# A nanobody on a DMP19 domain of Deinococcus

The surface this nanobody covers is largely helical. One helix offers tryptophans, a glycine and a lysine before ending in a short loop, and a neighbouring helical stretch displays a phenylalanine among charged residues. It belongs to the DNA mimic protein DMP19 C-terminal domain-containing protein of Deinococcus, and the sequence may represent just one domain.

Target: MTDPTPEPSPIRDLSGPPLARLARQALRTWAAGEPQSGLLARLPDPERLAVMAWWMDGQVKNGSFVQWHVNGLSTHAPELAAYDAGKGPHADQVAELLRAVHAQLQAPAGPDVAALHALSRQYFDVSDLAVDELSAALAR

Starting nanobody: EVQLVESGGGLVQAGGSLGLSCSASGLTLSNLGVGWYRQAPGKQREFVARILTSGGTYYADTVKGRFTISRDNAKNTVYLQMNSLKPEDTAVYYCSSFYPFDGKYWGQGTLVTVSS

Co-folded model of the target and the binder:
Amino acid sequence: MTDPTPEPSPIRDLSGPPLARLARQALRTWAAGEPQSGLLARLPDPERLAVMAWWMDGQVKNGSFVQWHVNGLSTHAPELAAYDAGKGPHADQVAELLRAVHAQLQAPAGPDVAALHALSRQYFDVSDLAVDELSAALAR
Amino acid sequence: EVQLVESGGGLVQAGGSLGLSCSASGLTLSNLGVGWYRQAPGKQREFVARILTSGGTYYADTVKGRFTISRDNAKNTVYLQMNSLKPEDTAVYYCSSFYPFDGKYWGQGTLVTVSS
């Protein structure tokens, strides 16, 4: 675990989407020195899936699917695709993008970086709406 | 305390240009991806442009070739240069950044009005 998270902004912390709030709530249980894999292994659903989806959103928005892959988080792509599927039209697009990312990662020559960037471009178009759709599904 | 502040919005005639700024305090933008979004009245918020930590830039199809995103790390500021503006570009423009493992931050927005 790196440095502790910054202090939340009082004004904006209250308005985060339900997906992000569930993920942050689960992350408050993260023990000092506990690896990411340990946290994910002990979290129940839906907390674990919310954390994985929220982490992916941040990684891709900072450094594309390439950064998500380099940081070892892309192994969750099939499970996140299943999580997004059926949650709304934009979440369905994210599910398709994640399947395509997964296919790139399984290529014998390794992933095509240009292809990962192109998939990231498509992700940027839909991701905020997909997060809203995942959040709406949590409220049901 | 983390803040993102957009500035540079205003009224401009179609065909004109406008430059927006997104300044940060409490965040070091050179270590983060930064996105511009816009929301017109009665429409969904839409992606406009993004600059990644690598310096790679991405644009929505509706603005490609007309808008340019850039970063000045010394000023901790990200810019959106908007050229060949159309009435359809009228919206409140927001910048956003994402702290890994913490959360997403938004500015309060700056209004751009493009008159015909």

Every structure here is predicted, and every statement about binding is inferred from those predictions, with nothing measured. Residues are numbered sequentially along each chain, not by an antibody scheme, and all edits are in the binder.

## R50W/G103Y

In the model, R50W/G103Y renders the binder less sticky toward the target. R50 in CDR2 hydrogen-bonds to the backbone of target K61 and lies against K61 and F124, while G103 in CDR3 grazes target W54. The variant has no reliable pose. Tryptophan may be unable to reproduce arginine's bond, or tyrosine may crowd the loop.

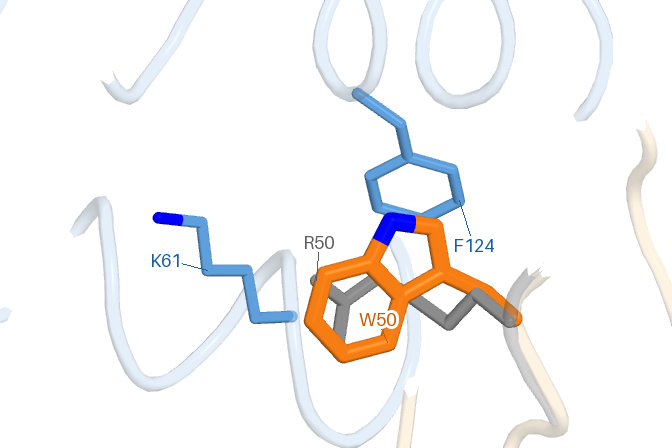
R50W overlaid on the earlier pose near target K61 and F124, with the old side chain gray, the new one orange and target residues blue. Dashes in these pictures mark polar contacts in a single prediction; the description keeps to bonds found in a majority of the models.

## Y58G/Y105Q

Versus the best design so far, the Y58G/Y105Q variant is probably the weaker binder. Y58 in CDR2 rests on target R121 and F124, whereas Y105 in CDR3 makes no lasting contact. No dependable placement emerges. Removing the ring at 58 is the likelier cause, although the edits are not separated.

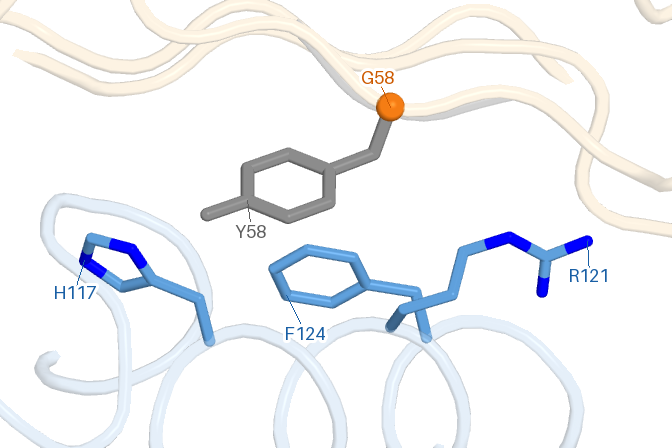
Y58G overlaid on the earlier pose near target H117, R121 and F124.

## L52M/F98L

Predicted binding with L52M/F98L worsens. L52 in CDR2 fits against target N62, G63, S64 and F124. F98 in CDR3 covers target W54 and G58, and its backbone bonds to N62. Both replacements remain hydrophobic, yet the pose becomes uncertain, suggesting that shape matters at one site or both.

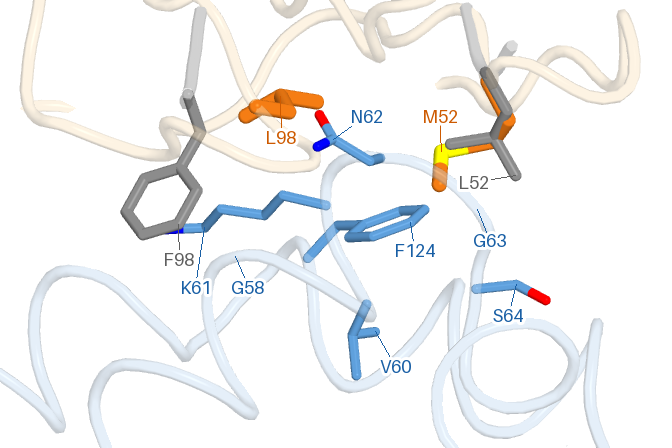
L52M/F98L overlaid on the earlier pose near target G58, N62, G63, S64 and F124.

## Y58S

With Y58S, the binder is expected to bind less tightly. Serine keeps a hydroxyl but gives up the ring that meets target R121 and F124, and the binder no longer settles convincingly. This single edit points to the ring, whose flat face suits both arginine and phenylalanine.

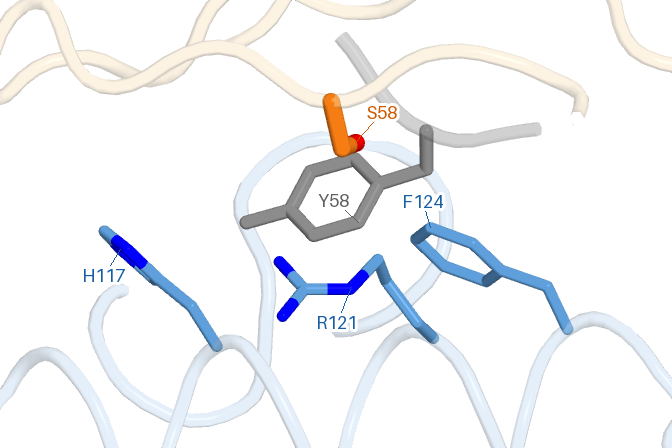
Y58S beside target H117, R121 and F124.

## L52F/F101V

The binder with L52F/F101V should bind less avidly than the best design so far. The first edit adds bulk beside target N62 to S64. The second removes a CDR3 ring that leans on target Q36 and W55. Crowding or lost coverage could each account for the unresolved pose.

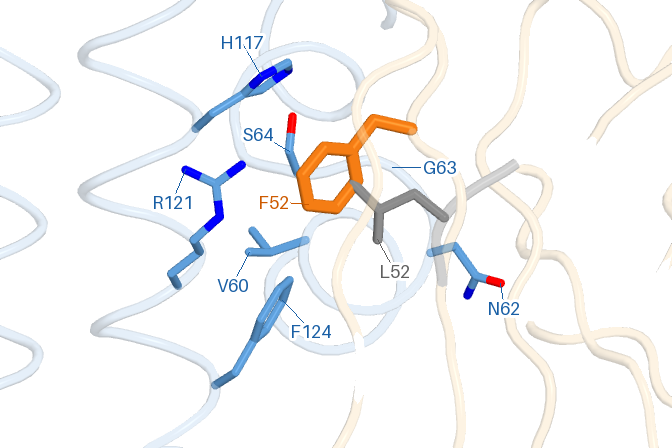
L52F beside target N62, G63, S64 and F124.

## F101T

F101T renders the binder less sticky in the prediction, and leaves it without a trustworthy pose. Threonine is short, branched and polar, and probably cannot span target Q36 and W55 as phenylalanine does.

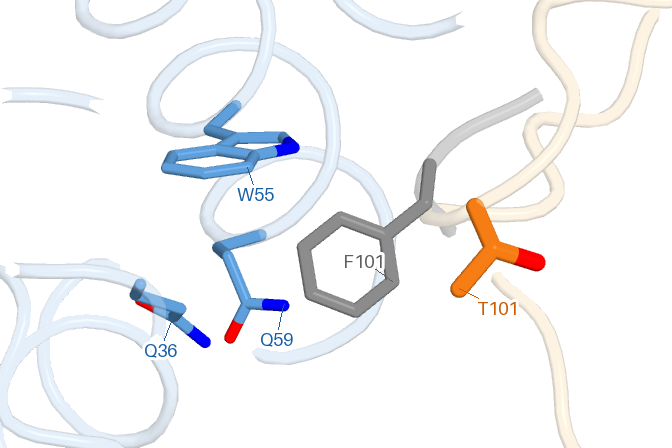
F101T beside target Q36, W55 and Q59.

## L52K

The L52K variant is probably a weaker binder than the best design so far. A compact hydrophobic side chain against the target's N62 to S64 turn becomes long and charged, and no clear pose results. Lysine may fit the turn poorly, and its charge may be unwelcome near target K61 and R121.

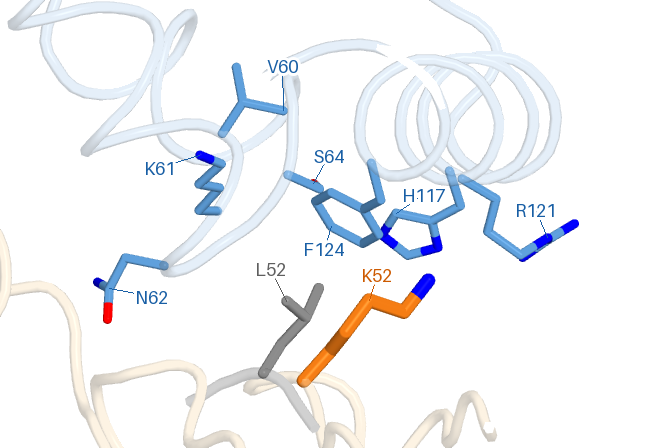
L52K beside target K61, N62, S64, R121 and F124.

## L52N/Y59Q

Computed binding with L52N/Y59Q worsens, and the placement is doubtful. Asparagine is close to leucine in size but offers a polar amide to the target's turn and F124. Y59 in CDR2 has no persistent contact, so the loss of leucine is the more plausible cause, though it is not isolated.

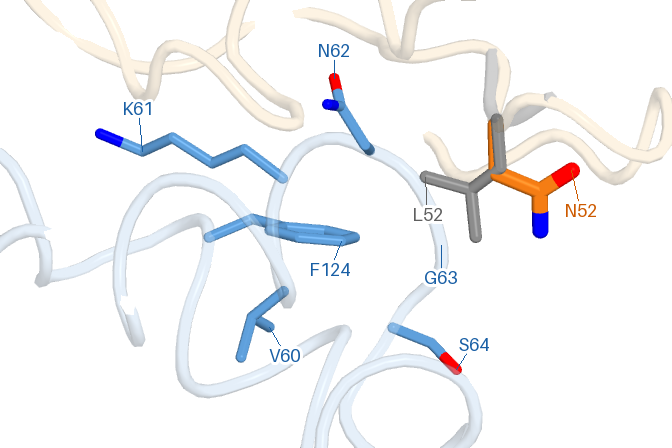
L52N overlaid on the earlier pose near target N62, G63, S64 and F124.

## G33L/K104A

With G33L/K104A, the binder is expected to bind less tightly. The backbone of G33 in CDR1 bonds to target N62, a close approach that leucine could obstruct. K104 in CDR3 forms a salt bridge with target D128 while sitting near the like-charged K61, and alanine removes attraction and repulsion together. The variant finds no secure pose, and either edit could be responsible.

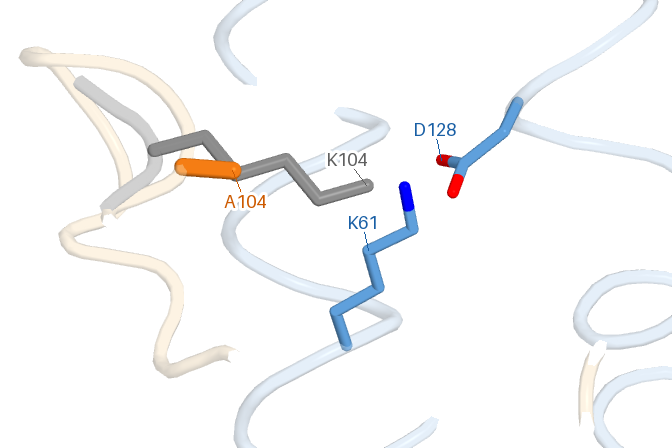
K104A overlaid on the earlier pose near target K61 and D128.

## Y99E

The binder with Y99E should bind more avidly than the best design so far. Neither tyrosine nor glutamate at this CDR3 position touches the target consistently, and neighbouring F98 loses its backbone bond to target N62. The contacts do not explain the gain. Y99E is carried forward.

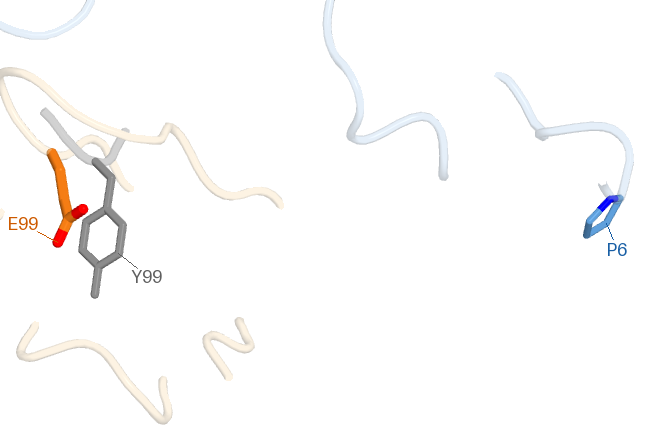
Y99E beside target P6.

## N31Y/F101L

In the model, N31Y/F101L renders the binder far less sticky. N31 in CDR1 only brushes target N62, but F101 now lies among target Q36, W55, Q59 and L73. The variant cannot be placed reliably. Leucine may be a poor substitute for a flat ring, although the added bulk at 31 could also contribute.

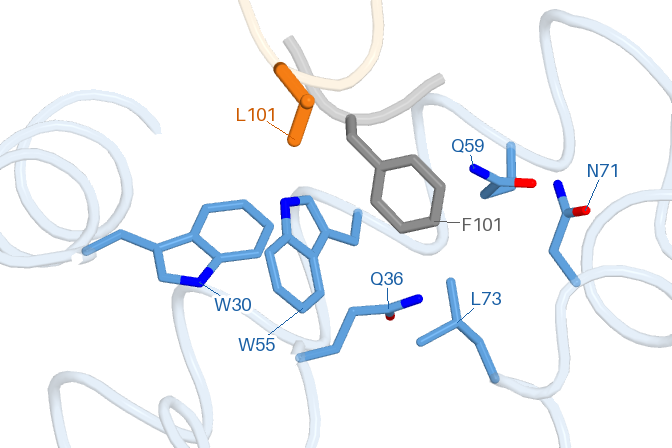
F101L overlaid on the earlier pose near target Q36, W55, Q59 and L73.

## Y58F/F98L

Versus the best design so far, the Y58F/F98L variant is probably much the stronger binder. Position 58 trades its hydrogen bond to target H117 for nonpolar contact with that residue, and keeps R121 and F124. Where F98 only skimmed target G58 and N62, L98 nestles against G58 and K61. Binder L52 gains contact with target N62, while framework Y94 leaves target I11.

A closer fit at both sites is a reasonable reading, but neither edit can be credited alone. F98L also appeared in a poorer variant alongside L52M, so its effect may depend on context. Both edits join Y99E.

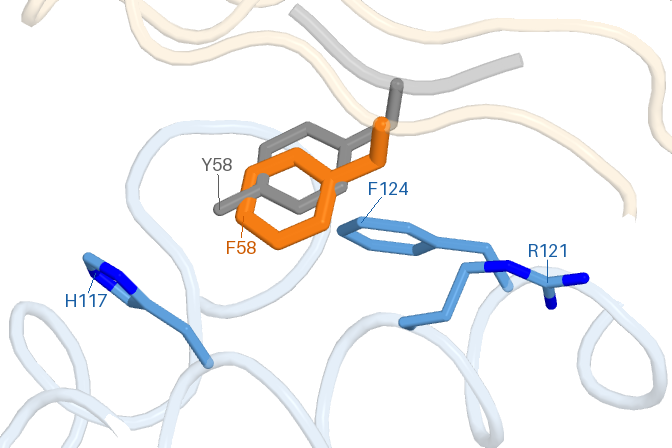
Y58F beside target H117, R121 and F124.

## P100Q

Predicted binding with P100Q worsens. Proline in CDR3 sits against target N62, whereas glutamine hydrogen-bonds to Q59, and binder T53 gains a bond to the N62 backbone. However, binder F101 loses target Q59 and L73, and binder D102 loses its backbone bond to W54. Proline's rigidity probably positions these neighbours, which seems to be worth more than the new bonds.

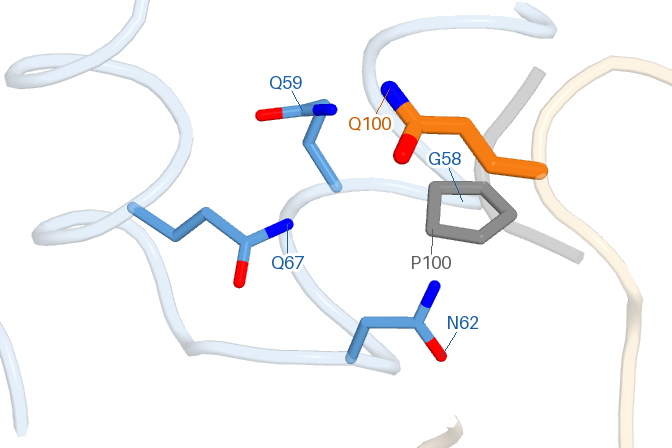
P100Q beside target G58, Q59, N62 and Q67.

## F101V

With F101V, the binder is expected to bind far less tightly. Phenylalanine meets target P6, W55, Q59 and L73, but valine merely grazes R24, and the pose shifts. Binder T53 gains a bond to the target N62 backbone, yet L98 loses K61, P100 loses N62 and D102 loses its bond to W54. The ring appears to anchor much of CDR3.

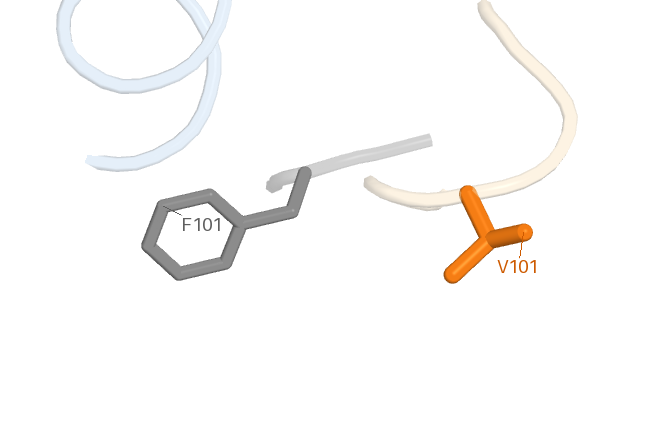
F101V with the earlier binder laid onto the new pose, where no target residue is near enough to be drawn.

## F58V

The binder with F58V should bind far less avidly than the best design so far. Valine is hydrophobic but probably too short to cover target H117, R121 and F124, and no credible pose remains. As with serine, the missing ring is the likely reason.

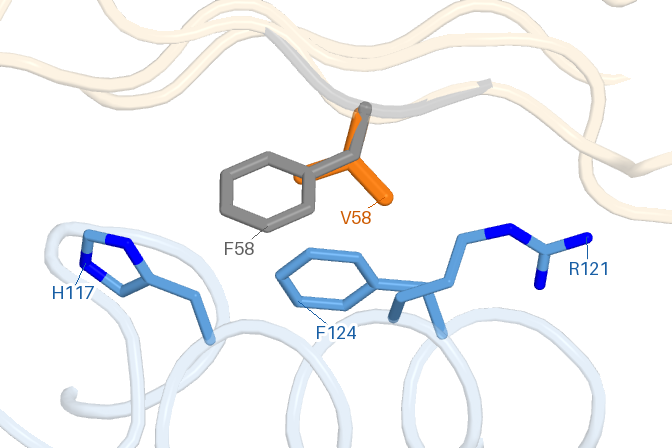
F58V overlaid on the earlier pose near target H117, R121 and F124.

## G103P

G103P renders the modelled binder far less sticky, with no settled pose. G103 has only a glancing contact with target R24, which hardly explains the loss. Proline restricts the backbone and lacks an amide hydrogen, so it may prevent a CDR3 conformation that glycine allows.

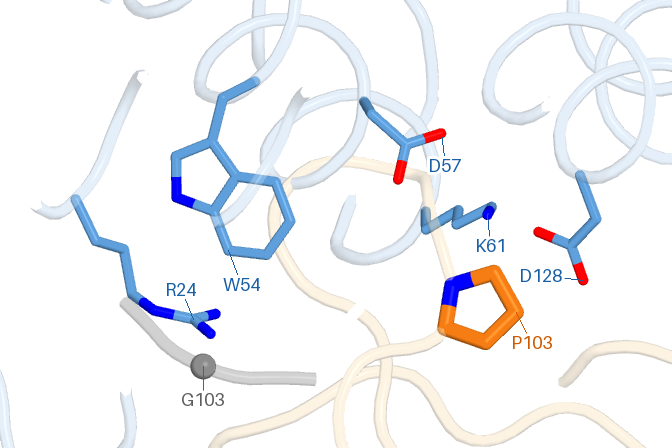
G103P overlaid on the earlier pose near target R24, W54, D57 and K61.

## G33D/F58L

The G33D/F58L variant is probably a much weaker binder than the best design so far. Aspartate adds bulk and charge where the binder's backbone bonds to target N62. Leucine removes the aromatic face from target H117, R121 and F124. The pose is undetermined, and either edit might suffice to unsettle it.

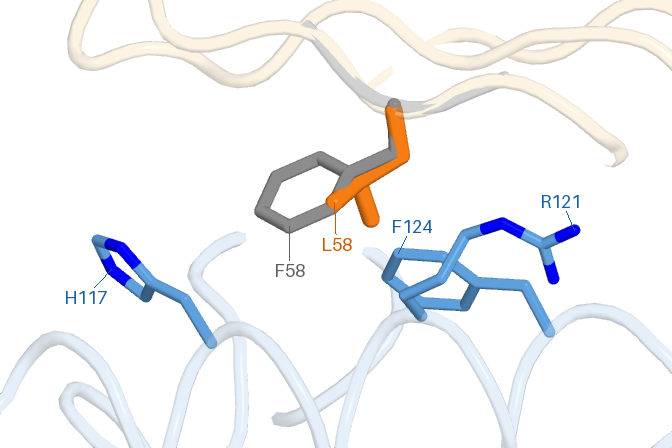
F58L overlaid on the earlier pose near target H117, R121 and F124.

## F101Y

Predicted binding with F101Y improves. Tyrosine keeps the ring's contacts with target P6, W55, Q59 and L73 and reaches W30 as well. It also hydrogen-bonds to Q36, while its backbone bonds to W55. The site seems to suit a ring with a polar tip, and the edit is kept.

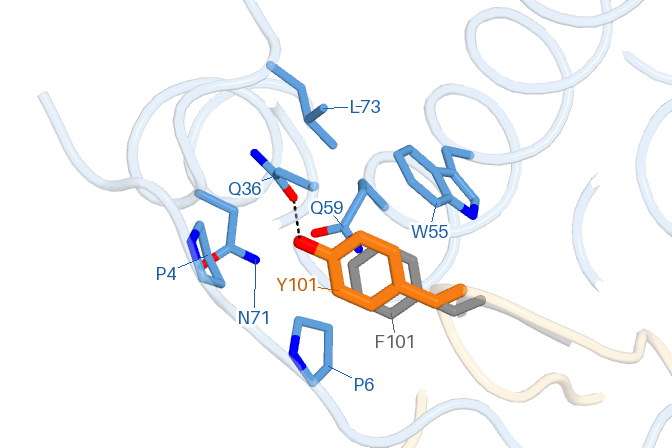
F101Y beside target P6, Q36, W55, Q59 and L73.

## The assembled interface

The best design overall carries Y58F/F98L/Y99E/F101Y. It has a confidently modelled interface and is predicted to bind far better than the starting nanobody.

Final nanobody: EVQLVESGGGLVQAGGSLGLSCSASGLTLSNLGVGWYRQAPGKQREFVARILTSGGTFYADTVKGRFTISRDNAKNTVYLQMNSLKPEDTAVYYCSSLEPYDGKYWGQGTLVTVSS

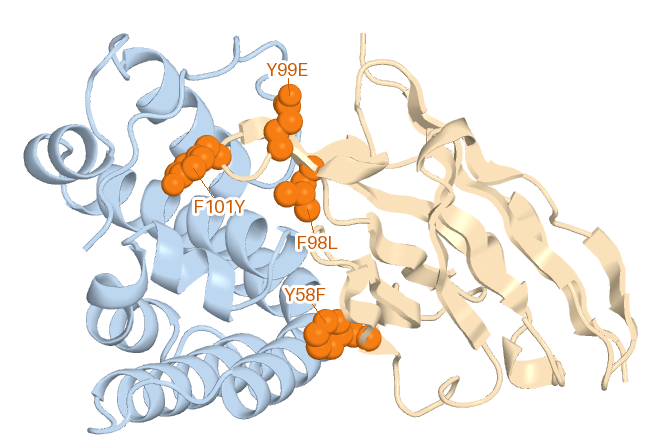
The whole final complex, with the target pale blue, the binder pale orange and side chains that differ from the start as orange spheres.

## What this target wants from a binder

The predictions favor aromatic rings at binder positions 58 and 101. Phenylalanine at 58 covers target H117, R121 and F124. Tyrosine at 101 fills the site around target W55 and bonds to Q36. Every variant lacking either ring fares worse, even when the replacement is hydrophobic.

Between these anchors, the models favor a close fit around target K61 and N62, supplied by binder G33, R50, L52, T53, L98 and P100. Leucine at 52 and proline at 100 have support from single edits, while G33, R50 and L98 are tested only in pairs. At the edges, binder D61 forms a salt bridge with target R121, and binder K104 now pairs with target D57. Glutamate is preferred to tyrosine at 99, for reasons the contacts leave open.

The predictions argue against small or aliphatic residues at 58 and 101, lysine at 52, and proline in place of G103. They also caution against giving up P100 for a new hydrogen bond at the expense of the neighbouring CDR3 contacts.